# Design review: a nanobody against the nicking enzyme V.NaeI

The target was the type II nicking enzyme V.NaeI (vsr) from Lentzea aerocolonigenes. Its site centred on a helical stretch rich in basic and aromatic side chains, flanked by loops and strands.

Target sequence: MSDKSSRAAARARAHASGTYPAPLNAGRSRNMQANRRSGTKPEAALRSALFKLGYRYRKDFLLRLGDGVKVKPDIVFTARKVAVFIDGCFWHVCPDHGRQPTTNEWYWSPKLRRNVERDRTVNQSLTNAGWRVLRVWEHEELQDAVAAVVDTLHHLEHGFDTSAED

Starting nanobody sequence: DVQLVESGGGLVQAGGSLRLSCAASGFTFSEYSMYWGRQAPGKGREWVSDISTSGGQTYYASSVKGRFTISRDNAKNTLYLQMNNLKPEDTALYYCVKDDYVESSGRQDVWGQGTQVTVSS

In silico complex, binder last:
């Protein structure tokens, strides 16, 4: 068995296992941590891990799409046209942790709806411009997030090289 | 500096109409969703309506749906609220708000000074 096959399977199982870190104060703790200044723990950790593996990318790179949409993905692979976002569970209403808040609902309910709609618009605009979009939740383990990025890059690389193998 | 200047408020009889305007400056207006909030005397703040960056999607609180229309003119950097069939319960200070994008937190929404709307019976 090749080491690549074994490692890929292990990474896929680790990602699929859904080993989410349980935040001490779900929702509320993330909301306070979502008051970000710069370089949040998940973003910085993922960037560092990819850099150590030999990947090179842009961070905070502004993409100006032809339909007037502007976006700064957390990680941009410009040559391969891959845009990576690390989504806060509260802000992006993740299936496991995203809940409508019961406090100040007049503010948060419409706010969270607008965020979800903007995510859809950004994804569509990037896809229409030929970008692969990868979104990973902030609650995912670092190794699972790394594996997701690497698998995305490998899929594009293999698809690009398919004709050469013929 | 971000500035939001509301105008068009005033005193109006029940059943009347008003059109609010919000002149925006200090940012690229077309890149941001915008919304109207209001605060009635002695009450908490309330979301009224919002509009997407292009103006293609609009949403309304149930209390104003069918009576109020939000719009924007990105060439003039102006947000509007057309208010028809006004009721005494619409009496409030109305605020224009620049919606912040999710990645910078909701603490960075920018609120204008407000324009007073008073609906008499």
């Amino acid at each position: 068995m090749s080491d690549k096959s074994s490692r890929a399977a292990a990474r896929a199982r680790a990602h699929a296992s859904g080993t989410y870190p349980a935040p001490l104060n779900a929702g509320r703790s993330r909301n306070m941590q979502a008051n970000r200044r710069s370089g949040t723990k998940p973003e910085a950790a993922l960037r560092s891990a990819l850099f150590k593996l030999g990947y090179r990318y842009r961070k905070d790179f502004l993409l100006r799409l032809g339909d007037g949409v502007k976006v700064k993905p957390d990680i941009v692979f410009t040559a391969r046209k891959v845009a990576v976002f690390i989504d806060g569970c509260f802000w992006h209403v993740c299936p496991d942790h995203g809940r409508q808040p019961t406090t100040n609902e007049w503010y948060w309910s419409p706010k969270l709806r607008r965020n979800v709609e903007r995510d859809r618009t950004v994804n569509q605009s990037l896809t229409n411009a030929g970008w692969r979009v990868l979104r990973v939740w902030e609650h995912e383990e670092l190794q699972d997030a790394v594996a997701a990025v690497v698998d995305t890059l490998h899929h594009l690389e293999h698809g690009f090289d398919t004709s050469a193998e013929d | 500096d971000v500035q939001l200047v509301e105008s068009g408020g005033g005193l109006v009889q029940a059943g009347g109409s008003l059109r609010l305007s919000c002149a925006a400056s200090g940012f690229t207006f077309s890149e941001y969703s915008m919304y109207w909030g209001r605060q009635a005397p002695g009450k908490g703040r309330e979301w009224v309506s919002d509009i997407s960056t292009s103006g293609g999607q609009t949403y309304y609180a149930s209390s104003v749906k069918g009576r109020f229309t939000i719009s924007r003119d990105n060439a003039k950097n102006t947000l509007y609220l057309q208010m028809n069939n006004l009721k005494p319960e619409d009496t409030a200070l109305y605020y224009c708000v620049k919606d912040d994008y999710v990645e910078s937190s909701g603490r960075q929404d920018v609120w204008g000074q407000g324009t007073q709307v008073t609906v008499s019976s």

All structures and outcomes here were computed rather than measured, and real binding may differ. Numbering runs sequentially along each chain and follows no antibody scheme.

In the starting model, binder Asp50, Asp99 and Asp109 formed salt bridges to a cluster of target Lys111, Arg113 and Arg114. The binder's framework residues Arg45, Trp47 and Trp111 gathered around target Trp106.

## Candidate 1: p.Val102Tyr

Binder Val102, in CDR3, rested against target Trp91, His92 and Asn115. The predicted binding outlook for tyrosine here was strongly negative, and the starting design stayed. No reliable pose emerged; the large ring may not have fitted where valine sat.

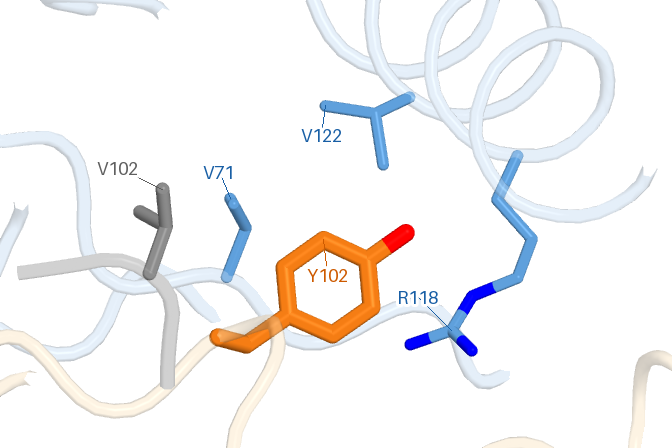
Swap p.Val102Tyr near target Val71, Arg118 and Val122, with the old binder laid onto the new pose, the old side chain gray, the new one orange and target residues blue. The close-ups each come from a single predicted structure, whose polar contacts are dashed; only those that persist from model to model count as bonds in the text.

## Candidate 2: p.Tyr35Asp/p.Val102Thr/p.Ser105Met

Binder Tyr35, in CDR1, lay against target Arg114, Val102 met the Trp91 patch, and Ser105, in CDR3, had no stable partner. The predicted binding outcome, compared with the start, was a large loss, and the swaps were dropped. The binder could not be placed with confidence. Losing the ring against Arg114 may have mattered, but no swap was isolated.

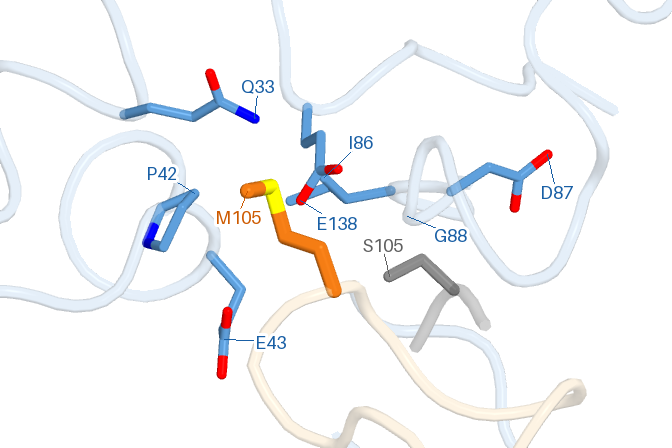
Swap p.Ser105Met near target Glu43, Asp87 and Glu138, with the old binder overlaid on the new pose.

## Candidate 3: p.Ser33Gln/p.Tyr59Glu/p.Glu103His

Binder Ser33 (CDR1) grazed target Arg114, Tyr59 (CDR2) leaned on target Arg113, and Glu103 (CDR3) sat near the like-charged target Asp87. According to the prediction, these swaps made the binder far worse at holding the target, so none was kept. The pose was too uncertain to explain why, though lost aromatic packing on Arg113 was one possibility.

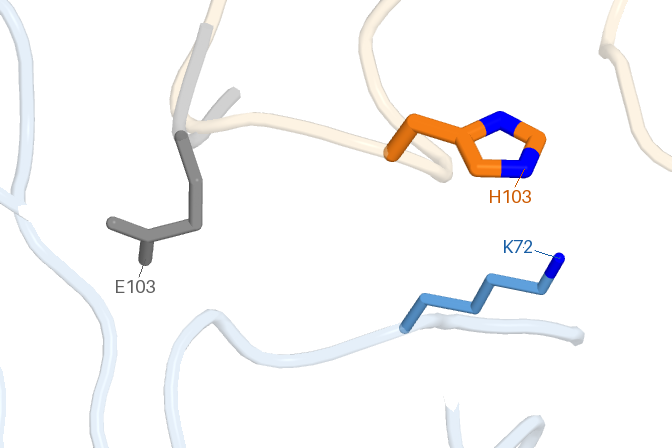
Swap p.Glu103His near target Lys72, with the old binder overlaid on the new pose.

## Candidate 4: p.Ser33Tyr/p.Val102His/p.Glu103Asp

This set replaced binder Ser33 beside target Arg114, Val102 on the Trp91 patch, and Glu103 near target Asp87. Its predicted binding outlook was positive, and it became the best design so far.

The pose shifted. Binder Tyr33 lay against target Arg114, Glu117 and Arg118 and hydrogen-bonded to Glu117. Binder His102 only brushed target Lys72, while Asp103 took over contact with Trp91. Elsewhere, binder Asp99 gained a salt bridge to Arg118, and Gln57 and Tyr101 reached target Glu117 and Asn115, respectively. Tyrosine suits a mixed arginine and glutamate surface, offering a flat ring and a hydroxyl, but the credit belonged to the whole set.

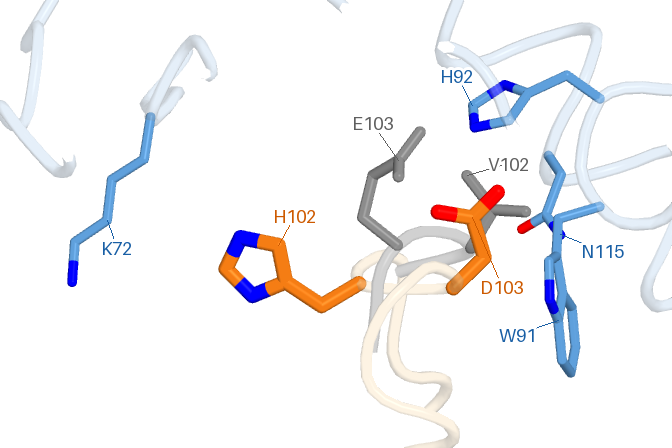
Swaps p.Val102His/p.Glu103Asp with target Lys72, Trp91, His92 and Asn115, with the old binder overlaid on the new pose.

## Candidate 5: p.Arg107Met/p.Gln108Leu

In the binder's CDR3, Arg107 had no lasting contact and Gln108 touched target Tyr20. Against the best design so far, the computed binding outcome was a wash, and the pair was set aside.

Met107 skimmed target Ser5, and Leu108 found no steady partner. In a shifted pose, CDR3 gained contacts with target Lys4, Arg7 and Asp119, while binder Tyr33 and Asp99 lost target Arg118. These changes may have cancelled out.

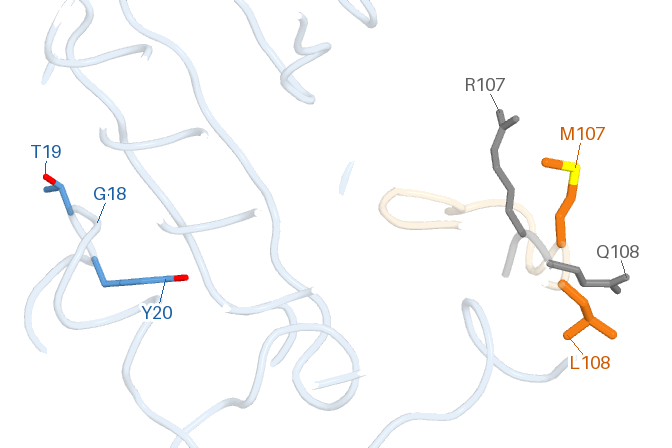
Swaps p.Arg107Met/p.Gln108Leu with target Gly18, Thr19 and Tyr20.

## Candidate 6: p.Arg107Tyr

Binder Arg107, still unengaged, was swapped alone. The prediction left the binder no better or worse at holding the target, so arginine stayed. The tyrosine only grazed target Lys72, probably too lightly to matter. CDR3 picked up contacts with target Val122 and Gly88 but lost Tyr20.

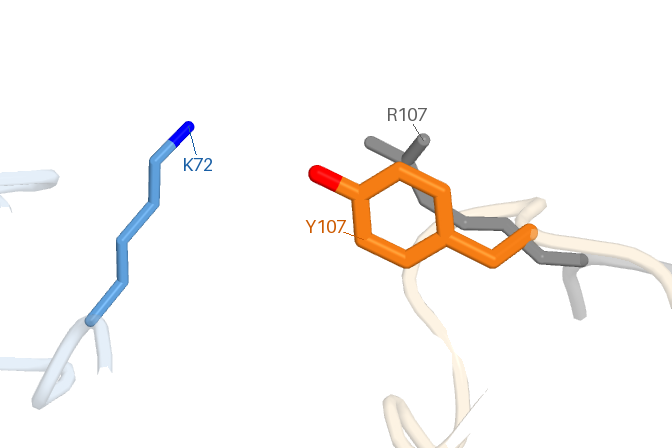
Swap p.Arg107Tyr with target Lys72.

## Candidate 7: p.Asp100Tyr/p.Arg107Lys

Binder Asp100, in CDR3, hydrogen-bonded through its backbone to target Lys111, while Arg107 lacked a partner. The modelled binding outlook was neutral, and neither swap was kept. Tyr100 preserved the backbone bond and Lys107 remained free and positive, which probably explained the tolerance, although contacts with target Glu117 and Tyr20 were lost elsewhere.

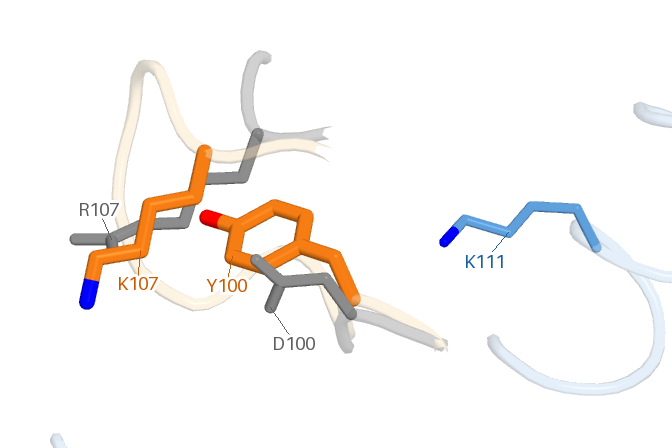
Swaps p.Asp100Tyr/p.Arg107Lys with target Lys111.

## Candidate 8: p.Arg107Glu/p.Gln108Ile

These swaps reversed the charge of the free binder Arg107 and replaced Gln108, which lay on target Tyr20. The predicted binding outcome was a gain, making this the best design so far.

Neither new side chain held a steady contact, but binder Tyr32 now packed against target Lys70 and hydrogen-bonded to it. Direct contacts at the swapped positions did not explain the result. A more negative loop may have suited this basic site, though the two swaps were never separated.

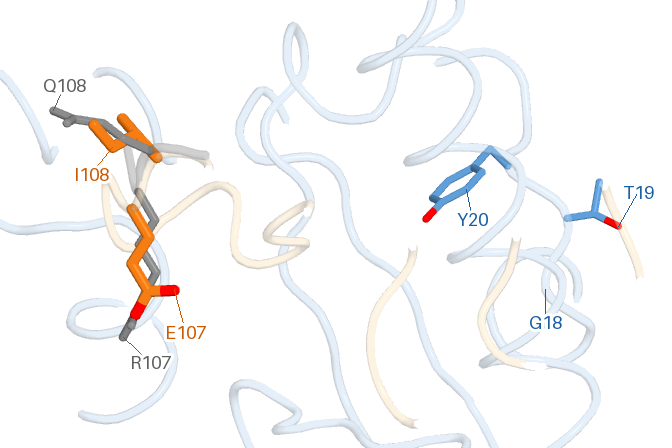
Swaps p.Arg107Glu/p.Gln108Ile with target Gly18, Thr19 and Tyr20.

## Candidate 9: p.Asp109Gln

Binder Asp109, in CDR3, formed a salt bridge with target Lys111 and both touched and hydrogen-bonded to target Tyr107. Glutamine was predicted to make the binder far worse at holding the target, and aspartate was retained. No dependable pose remained. The longer, neutral amide could not form the salt bridge, which suggested that a short acid anchored the loop here.

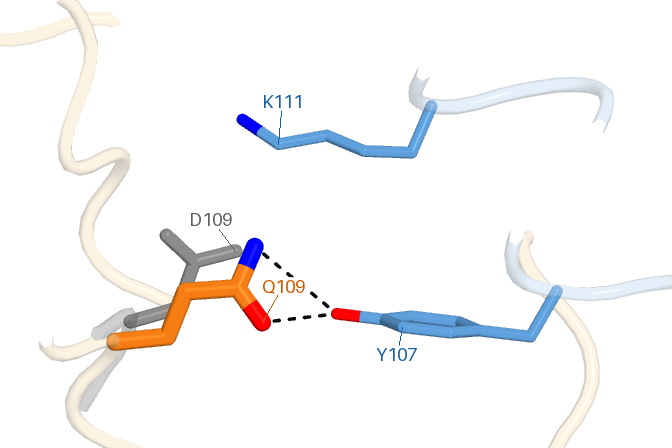
Swap p.Asp109Gln near target Tyr107 and Lys111, with the old binder overlaid on the new pose.

## Candidate 10: p.Glu31Tyr

Binder Glu31, in CDR1, made salt bridges to target Arg64 and Lys70. The expected binding outlook was neutral, and the swap was not carried forward.

Tyr31 hydrogen-bonded to Arg64 and lay against target Gly68 and Lys70. Binder Tyr32 lost Lys70, while Glu107 gained a salt bridge to target Arg7. The new contacts apparently offset the lost ones.

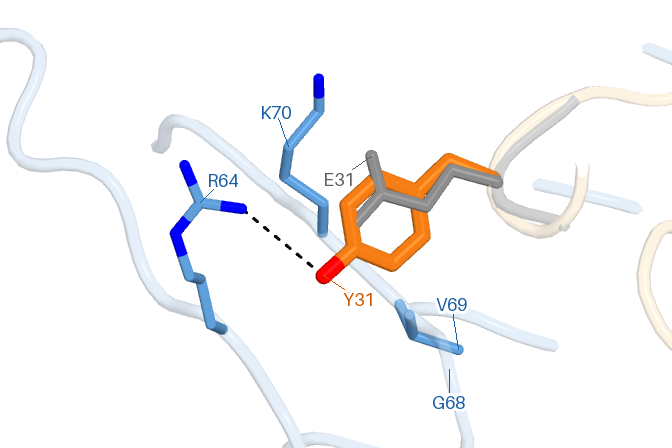
Swap p.Glu31Tyr with target Arg64, Gly68, Val69 and Lys70.

## Candidate 11: p.Asp100Thr

Binder Asp100 held target Lys111 through its backbone alone. With threonine, the computed binding outcome was a gain, and this became the best design so far.

Thr100 kept the backbone bond and added a side-chain hydrogen bond to Lys111. Its neighbour Tyr101 gained packing with target Val71 and Asp119 and a hydrogen bond to Arg135. The short hydroxyl side chain probably helped seat the loop. Charge removal alone seemed a weaker explanation, since tyrosine had brought no gain in candidate 7.

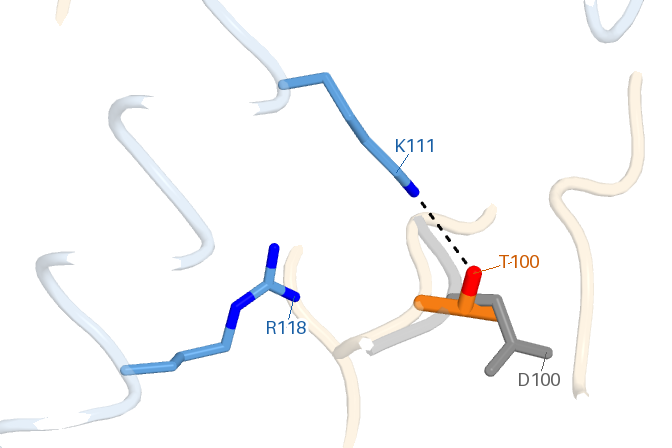
Swap p.Asp100Thr with target Lys111 and Arg118.

## Candidate 12: p.Ser105Gln

Binder Ser105 by now rested against target Lys72. According to the prediction, glutamine made the binder worse at holding the target, and serine stayed.

Gln105 hydrogen-bonded to target Arg36 and, through its backbone, to Arg11. Despite other gains, binder Tyr101 lost its packing with target Val71 and His92, as did Tyr32 with Lys70. The longer side chain may have pulled CDR3 out of a better arrangement.

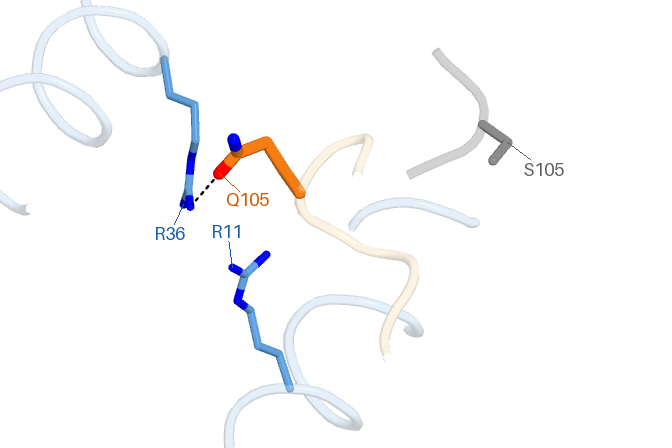
Swap p.Ser105Gln with target Arg11 and Arg36.

## Candidate 13: p.Tyr33Gln/p.Asp109Gln

Binder Tyr33 lay against target Arg114 and Arg118 and hydrogen-bonded to Glu117, while Asp109 held target Tyr107 and Lys111. The predicted binding outlook was strongly negative, and both swaps were discarded. The complex had no trustworthy pose. Because p.Asp109Gln alone had caused a large drop, any cost of losing Tyr33 could not be separated.

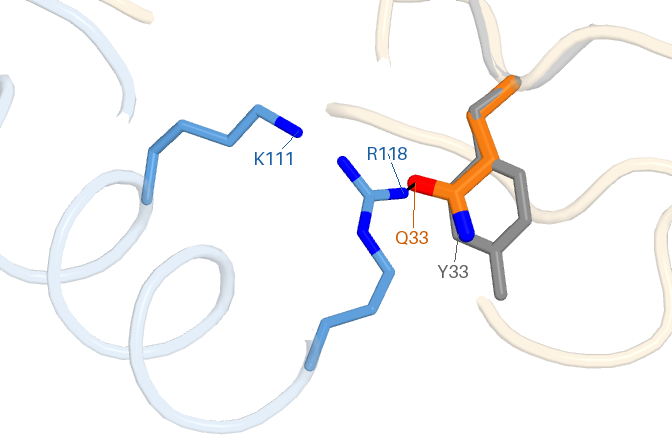
Swap p.Tyr33Gln near target Lys111 and Arg118, with the old binder overlaid on the new pose.

## Candidate 14: p.Glu31Tyr/p.Tyr32Gln/p.Thr100Tyr

Binder Glu31 paired with target Arg64 and touched Lys70, Tyr32 also held Lys70, and Thr100 bonded to target Lys111. Relative to the best design so far, the modelled binding outcome was a large loss, and the set was dropped.

Tyr31 packed against target Arg64, Gly68 and Lys70, Gln32 scarcely reached Lys70, and Tyr100 kept only the backbone bond. Binder Tyr33 lost its bond to target Glu117, and Tyr101 lost target Val71 and Asp119. Since p.Glu31Tyr alone had been neutral earlier, positions 32 and 100 were the likelier causes, though neither was isolated here.

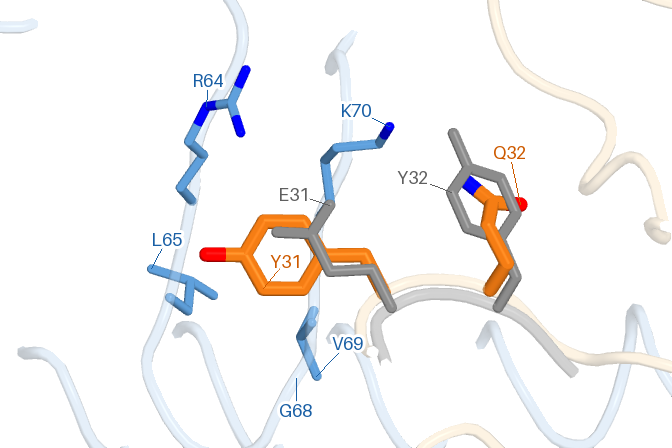
Swaps p.Glu31Tyr/p.Tyr32Gln with target Arg64, Gly68 and Lys70.

## The final design and what the target favors

Candidate 11 was the overall best, with predicted binding far better than the start and a confidently modelled interface. It carried p.Ser33Tyr/p.Asp100Thr/p.Val102His/p.Glu103Asp/p.Arg107Glu/p.Gln108Ile.

Final nanobody sequence: DVQLVESGGGLVQAGGSLRLSCAASGFTFSEYYMYWGRQAPGKGREWVSDISTSGGQTYYASSVKGRFTISRDNAKNTLYLQMNNLKPEDTALYYCVKDTYHDSSGEIDVWGQGTQVTVSS

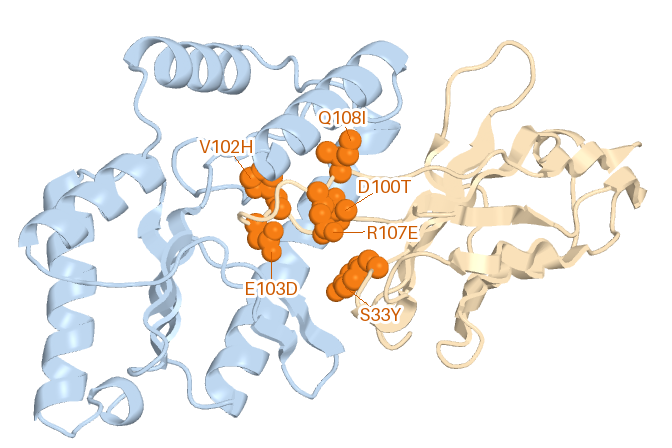
The whole final complex, with the target pale blue, the binder pale orange and side chains that differ from the start as orange spheres.

The predictions favored acids facing the target's basic helix: binder Asp50 at Arg113 and Arg114, Asp99 at Lys111, Arg114 and Arg118, and Asp109 at Lys111. Only Asp109 among these was tested alone. Binder Glu31 and Glu107 added salt bridges to target Arg64 and Lys70, though position 31 also tolerated tyrosine.

Aromatic side chains supplied the surrounding packing. Binder Tyr33, Tyr35 and Tyr59 covered the helix's arginines, Tyr32 held target Lys70, Tyr101 spanned from the helix to target Val71, and Trp111 met target Trp106. In CDR3, the predictions favored a small hydroxyl side chain at 100 and at 105, with His102 against target Trp91 and Asp103 beside target Lys72.

The single swaps to avoid, by these predictions, were glutamine at binder 109 or 105 and, in the starting loop, tyrosine at 102. Every combination that removed binder Tyr32, Tyr33, Tyr35 or Tyr59 also fared far worse, so the cautious choice was to keep those rings alongside the acids.